# Designing a minibinder against protoporphyrinogen IX dehydrogenase

How can one small protein satisfy both an oily surface and the charges around it? This site on protoporphyrinogen IX dehydrogenase [quinone] from Cohaesibacter combines a hydrophobic helical face with a polar patch rich in lysine. A binder must cover the first while replacing the water it strips from the second. Every structure and binding outcome here is a computational prediction, not a measurement.

Target sequence: MAKIALFFVSQDGQTNKIAHTLSSHLTSSAHRVTLFDLRDTAVSASDIEEADLVIVLAAIRYGFHLKPAERFLSTYGDKLCKKPLVMLSVNLTARKPHKRTIEHSVYLQKWLKRHPLEPRIVRAIAGKLDYPSYRFFDRFMIQLIMRITKGPTDPSVTVEFTDWDQVKELAEEISQLV

Starting binder, 76 residues: QTAEELLNELVDDDDIERLAFLYYRRYLFGDDDDDDDEEDFEEFLADYGPDIVDLVQRVLDSFFREFFRRFRRRRR

The predicted pose of the binder on its target:
Amino acid sequence: MAKIALFFVSQDGQTNKIAHTLSSHLTSSAHRVTLFDLRDTAVSASDIEEADLVIVLAAIRYGFHLKPAERFLSTYGDKLCKKPLVMLSVNLTARKPHKRTIEHSVYLQKWLKRHPLEPRIVRAIAGKLDYPSYRFFDRFMIQLIMRITKGPTDPSVTVEFTDWDQVKELAEEISQLV
Amino acid sequence: QTAEELLNELVDDDDIERLAFLYYRRYLFGDDDDDDDEEDFEEFLADYGPDIVDLVQRVLDSFFREFFRRFRRRRR
Repeated sequence: MAKIALFFVSQDGQTNKIAHTLSSHLTSSAHRVTLFDLRDTAVSASDIEEADLVIVLAAIRYGFHLKPAERFLSTYGDKLCKKPLVMLSVNLTARKPHKRTIEHSVYLQKWLKRHPLEPRIVRAIAGKLDYPSYRFFDRFMIQLIMRITKGPTDPSVTVEFTDWDQVKELAEEISQLV
Repeated sequence: QTAEELLNELVDDDDIERLAFLYYRRYLFGDDDDDDDEEDFEEFLADYGPDIVDLVQRVLDSFFREFFRRFRRRRR
């Protein structure tokens, strides 16, 4: 039984879905999970200090982790470095399984360089490609990126790349830390 | 071997995505995130060298020109 604080930021709902699924797995393992949506919730140092483990789950948009997550990591770095920390990045390049680990993910490597917090787990999780939901120019840019990186380019499709078995396995890995 | 295939071989997927959005932001909105954008560009140059960065920029520029040509035709 551990108290787990899960801080997340979502743009299109997929990171929110991943956060709730991860929380459900951890609760099924008899842990207590508190979810903090960094867009909606004022957080305090006590939210970190009272936790036995902290998870930060942040989506990538426009080549960067969303600013609420970046501000959270900067603001509370001195508290976060004293806790078992899990950093999870939700992005489209993680649809390729080798892009999910620190050894192969530039997003993860740069994230740790910016935030030298020594997390126990750092991983990328594939998000959702949802062309119909994108603004006109964003759709065009993502279509180009997918063409170069050999992903789907049909602008009418929605593809959930998220590997839900990975999410379950992450919950098991996190449970072993506490 | 096409320029896009060559990019896929020589440039990490994350950096293709980051550089594409860097170019997009600077093209459409100017330099409103100057210190982050300048640091990212210098990192690309250090990581890949000028020839590969030029190749990426040429591919992106070619695609933007084609996009604007198609956009004008679709408006008619």

Each mutant is built from and compared with the reference, the best design so far. Substitutions are always in the binder.

## D to M at position 14, Y to I at position 24

Problem. In helix 2, binder D14 pairs with target K99 and hydrogen-bonds to target T93, S105 and the backbone of V106 and Y107. Binder Y24 lies against target F137 and M141 and hydrogen-bonds to D138. Would these substitutions be predicted to mature affinity?

Solution. No, predicted affinity erodes sharply, and no reliable complex emerges. Neither new side chain can reproduce the polar bonds, so either could be responsible.

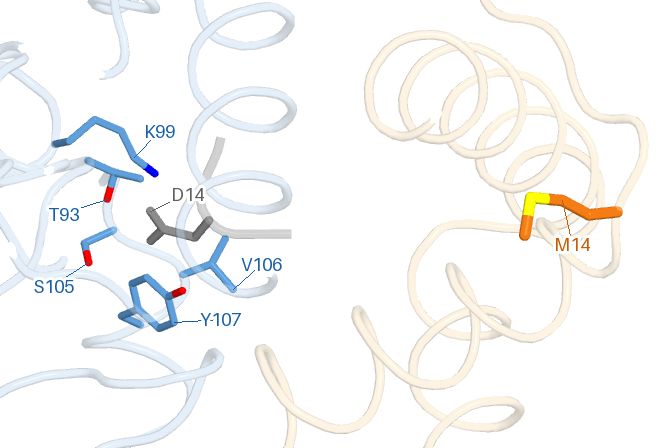
D to M at position 14, overlaid on the reference pose near target T93, K99 and Y107, with the old side chain gray, the new orange and target residues blue. In every panel, a dashed line is a polar contact in that particular model; the text counts only contacts that most of the models share.

## F to Y at position 21

Problem. Binder F21, in helix 2, rests on target Y62, M141 and I145. Is the mutant predicted to bind better, worse or the same?

Solution. About the same, so F21 stays. Tyrosine keeps those partners, suggesting that the ring does the work. Elsewhere, target I148 gains a backbone hydrogen bond from binder N8 and loses contact with binder E4.

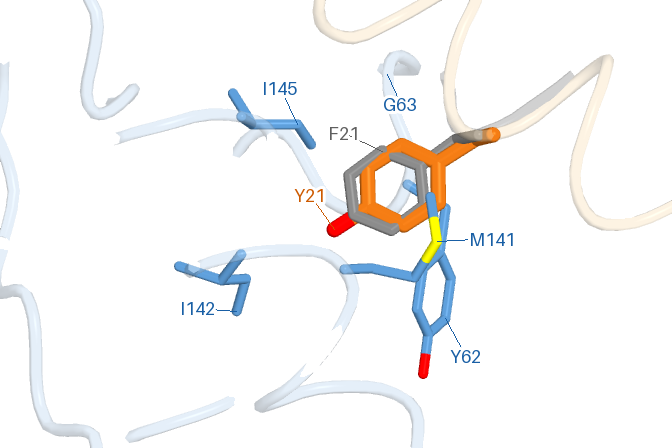
F to Y at position 21, with target Y62, M141 and I145.

## R to Y at position 74

Problem. Binder R74, in the tail, has no persistent target partner. Classify predicted binding as increased, decreased or unchanged.

Solution. Essentially unchanged. Tyrosine finds no lasting partner either, probably explaining the indifference. R74 stays.

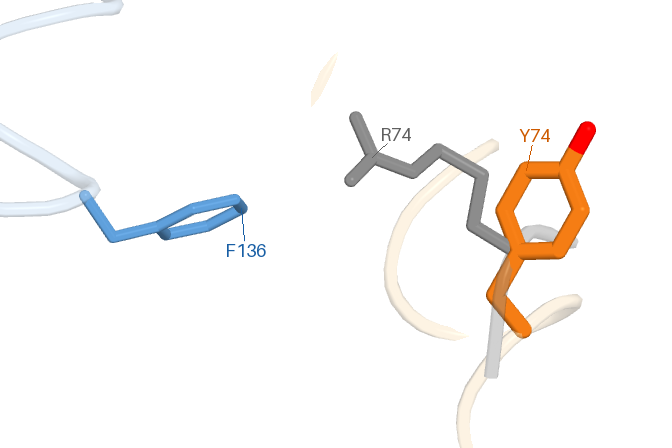
R to Y at position 74, with target F136.

## V to F at position 59

Problem. Binder V59, in helix 4, grazes target I148. Would phenylalanine be expected to mature affinity?

Solution. No, predicted affinity stays flat. The ring only brushes target L144 and I148, apparently burying little extra surface. V59 stays.

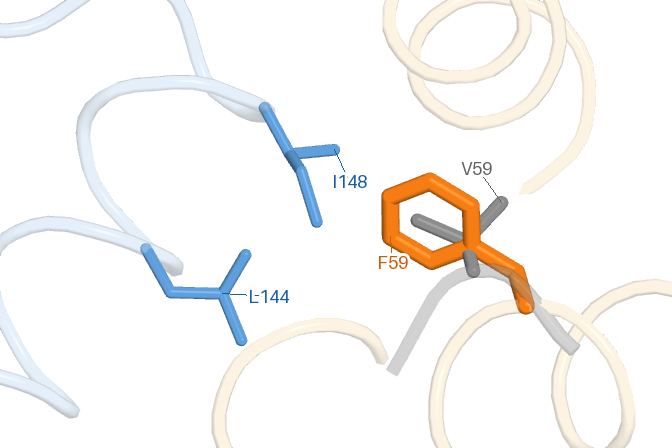
V to F at position 59, with target L144 and I148.

## D to E at position 12, D to Q at position 13

Problem. Binder D12, in a loop, pairs with target K99 and touches V106. Binder D13, starting helix 2, pairs with target K96 and touches T93 and T149. Is predicted binding better, worse or the same?

Solution. Far worse, with no dependable binding arrangement. Both side chains lengthen and one loses its charge, which may upset the lysine pairing. Their effects cannot be separated.

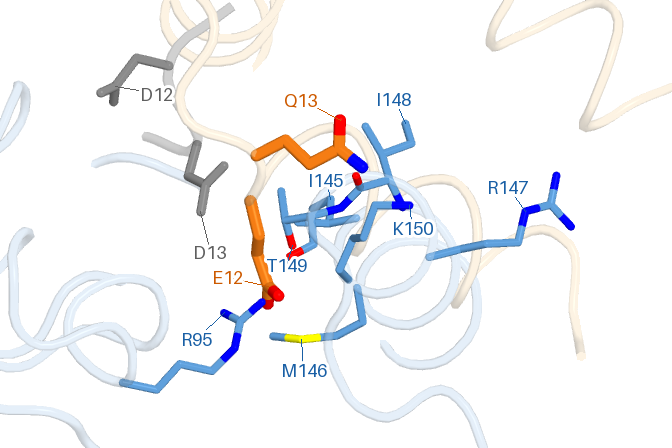
D to Q at position 13 and D to E at position 12, overlaid on the reference pose near target R95, T149 and K150.

## Y to F at position 24

Problem. Binder Y24 covers target F137 and M141 and hydrogen-bonds to D138. Classify the predicted effect on binding.

Solution. Greatly decreased: the complex is no longer modelled with confidence. Only the hydroxyl is removed, so its bond to target D138 plausibly matters. The earlier isoleucine lacks that group too.

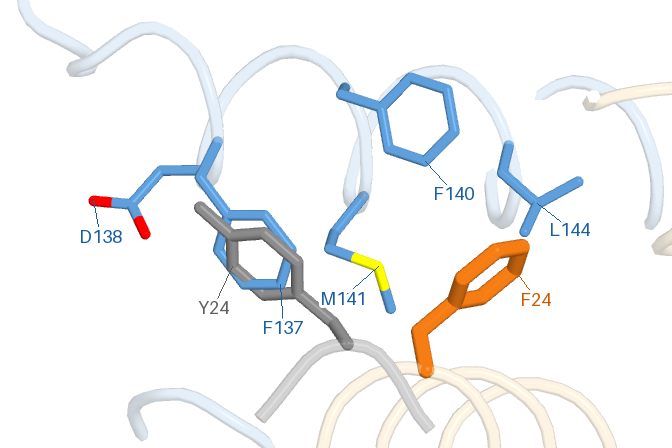
Y to F at position 24, with target F137, D138 and M141.

## E to D at position 4, F to L at position 71

Problem. Binder E4, in helix 1, forms a salt bridge with target R147 and touches I148. Binder F71, in helix 4, meets target F136. Is this pair predicted to mature affinity?

Solution. No, predicted affinity holds level, and neither is kept. Aspartate loses target I148 but retains the salt bridge, while leucine still reaches target F136. Preserving charge and hydrophobicity seems sufficient.

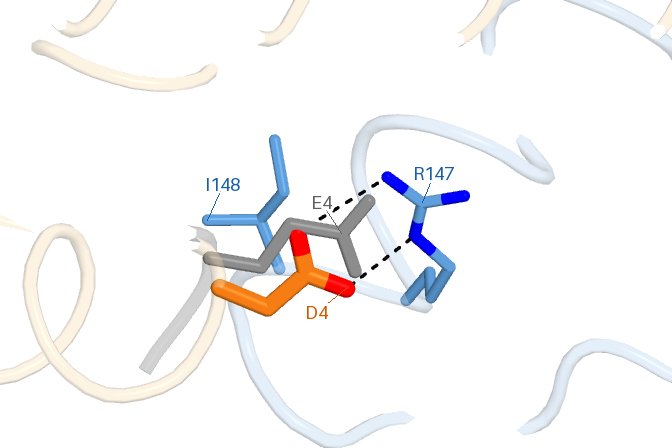
E to D at position 4, with target R147 and I148.

## E to K at position 4, L to F at position 28

Problem. Binder E4 pairs with target R147, while binder L28, in helix 2, skims target F137. Is predicted binding better, worse or the same?

Solution. Much worse, with no trustworthy placement on the target. Lysine would replace attraction to target R147 with repulsion, though the bulkier ring at binder position 28 could also contribute.

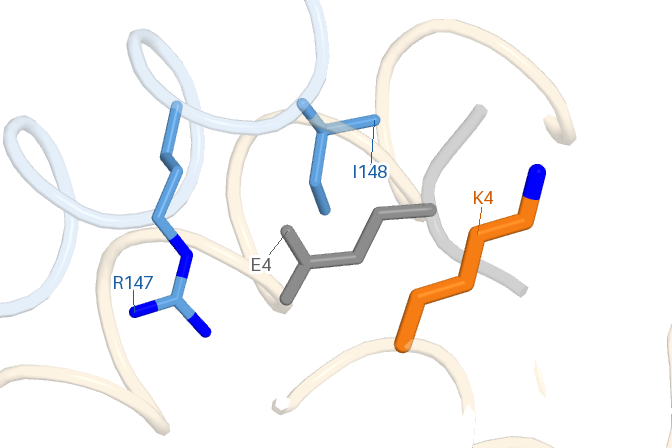
E to K at position 4, overlaid on the reference pose beside target R147 and I148.

## D to E at position 14, D to N at position 15

Problem. Binder D14 bonds to target T93, K99, S105 and nearby backbone. Its neighbor D15 lightly contacts target V106 and K110. Classify the predicted effect on binding.

Solution. Sharply decreased, and the binder's position becomes uncertain. Lengthening one acid may strain its hydrogen bonds, while neutralizing the other may weaken attraction to the lysines. Neither is tested alone.

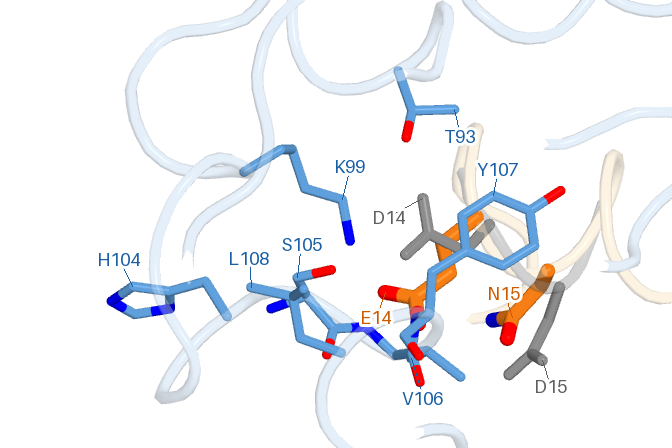
D to E at position 14 and D to N at position 15, overlaid on the reference pose near target T93, K99 and V106.

## F to A at position 63

Problem. Binder F63, in helix 4, presses against target F140, L144 and R147. Would alanine be predicted to mature affinity?

Solution. Yes, predicted affinity improves, and this mutant becomes the reference. Alanine touches only target L144, and binder D14 loses its packing against target T93. Lost contacts do not explain a gain; perhaps the ring crowds the helix against the target.

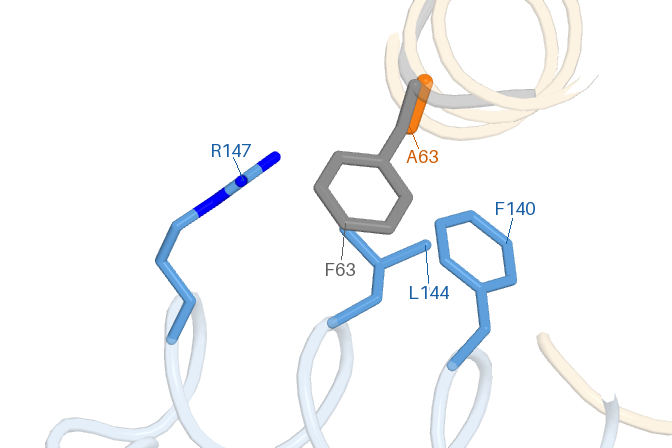
F to A at position 63, with target F140, L144 and R147.

## D to A at position 40, F to Y at position 71

Problem. In the new reference, binder loop residue D40 touches target F64 and pairs with R114. Binder F71 meets target F136. Is predicted binding better, worse or the same?

Solution. About the same, so neither is kept. Both retain their packing partners, but the salt bridge disappears. Binder R25 gains contact with target F64 and a hydrogen bond to the backbone of target Y62, possibly compensating.

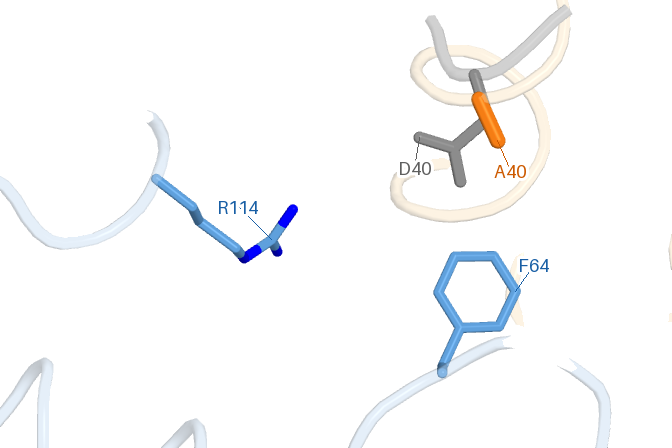
D to A at position 40, with target F64 and R114.

## A to V at position 20

Problem. Binder A20, in helix 2, faces target I145. Classify the predicted effect on binding.

Solution. Effectively unchanged, so A20 stays. Valine also reaches target M141 and L144, and binder D14 packs against target T93 again, but binder D40 loses its salt bridge. These changes may cancel.

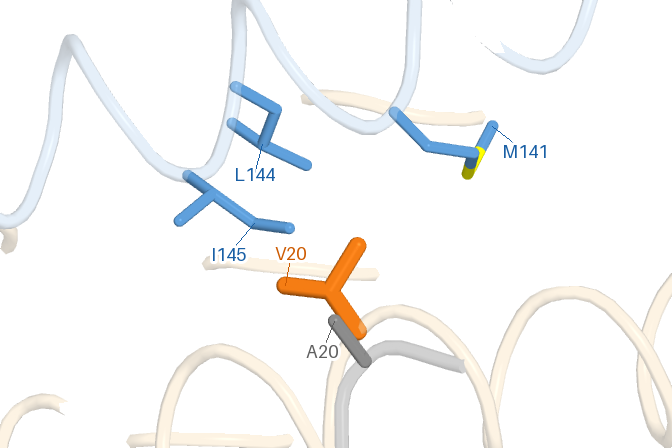
A to V at position 20, with target M141, L144 and I145.

## D to E at position 12, F to Y at position 64

Problem. Binder D12 pairs with target K99 and touches V106. Binder F64, in helix 4, leans on target F140. Would this pair be expected to mature affinity?

Solution. No, predicted affinity falls steeply, leaving no convincing complex. Both mutants carrying E12 fare this way, suggesting that the acid's length matters. Still, neither isolates it, and burying a hydroxyl at binder position 64 could also be costly.

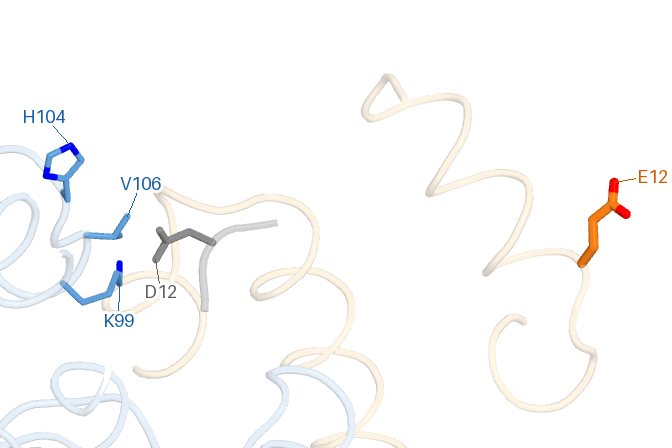
D to E at position 12, overlaid on the reference pose near target K99, H104 and V106.

## L to M at position 28, L to F at position 60

Problem. Binder L28 now has no consistent target contact. Binder L60, in helix 4, sits against target L144. Is predicted binding better, worse or the same?

Solution. Better, and both substitutions join A63 in the reference. Methionine stays clear of the target, while phenylalanine keeps target L144. The ring may fill space beside the small A63, but the partners are unchanged and neither substitution can claim sole credit.

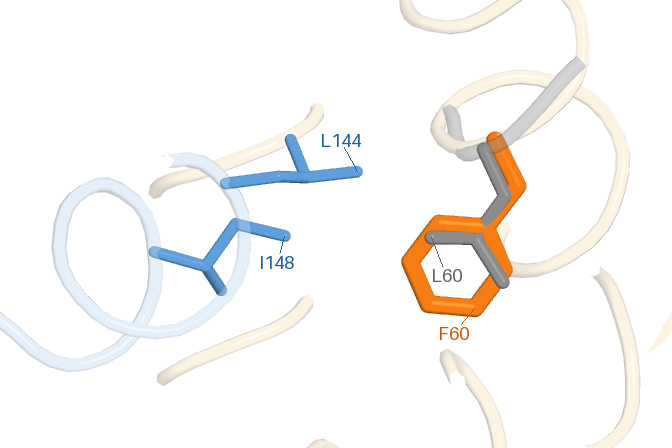
L to F at position 60, with target L144 and I148.

## D to E at position 14, F to A at position 67

Problem. Binder D14 bonds to target T93, K99 and the backbone of V106 and Y107. Binder F67, in helix 4, nestles among target F136, F137 and F140. Classify the predicted effect on binding.

Solution. Decreased, so neither is kept. Glutamate retains the salt bridge and the backbone bond to target V106, but loses the hydrogen bonds to T93 and Y107. Alanine reaches only target F140, and binder R18 loses its bond to target G63. Poorer polar fit and lost aromatic packing may both contribute.

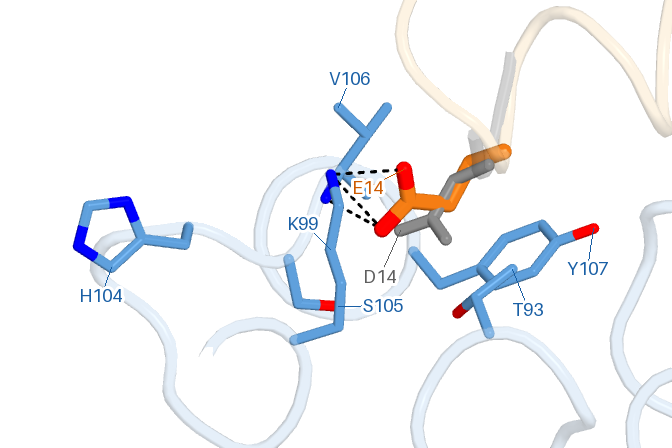
D to E at position 14, with target T93, K99, V106 and Y107.

## R to L at position 18

Problem. Binder R18, in helix 2, hydrogen-bonds to the backbone of target G63 and lies along F64 and Y107, near the like-charged K110. Would leucine be predicted to mature affinity?

Solution. No, predicted affinity drops heavily, and no credible complex forms. Arginine's reach and backbone bond probably outweigh any repulsion from target K110.

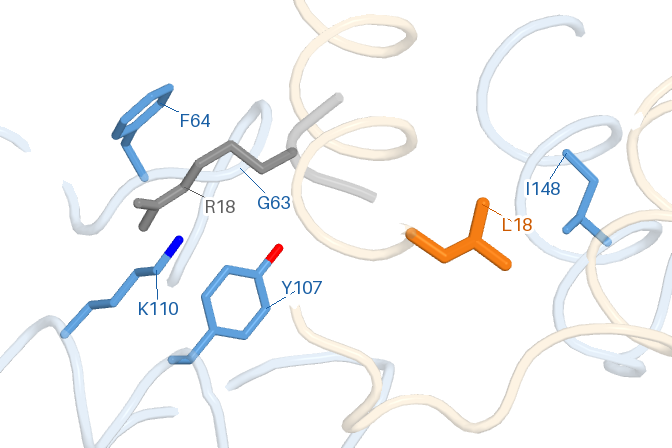
R to L at position 18, overlaid on the reference pose near target G63, F64, Y107 and K110.

## What this target wants from a binder

The best design carries L to M at position 28, L to F at position 60 and F to A at position 63. It has a confidently modelled interface and is predicted to bind better than the start.

Final binder: QTAEELLNELVDDDDIERLAFLYYRRYMFGDDDDDDDEEDFEEFLADYGPDIVDLVQRVFDSAFREFFRRFRRRRR

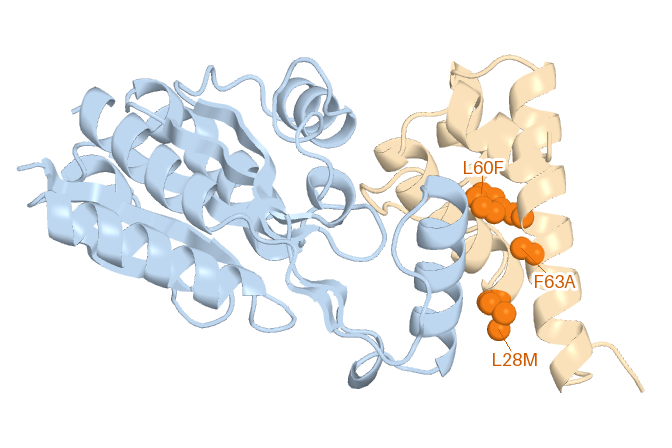
The final complex, with the target pale blue, the binder pale orange and side chains that differ from the start as orange spheres.

At the polar patch, the predictions favor short acids at binder positions 12 to 15, facing target K96, K99, K110 and exposed backbone. They also favor an acid at position 4 opposite target R147, and arginine at 18. Evidence for the acids comes from paired substitutions.

On the hydrophobic face, they favor aromatic rings at binder positions 21, 64 and 67, with phenylalanine at 60 and alanine at 63 against target L144. Position 24 prefers tyrosine, although its hydrogen bond to target D138 is not evident in the final model, leaving the reason uncertain. Binder positions 20, 40, 59, 71 and 74 tolerate the substitutions tried.

The predictions argue against lengthening or neutralizing the clustered acids, placing a positive charge opposite target R147, or removing the polar groups of binder R18 and Y24. Extra bulk or extra contacts alone do not promise better predicted binding.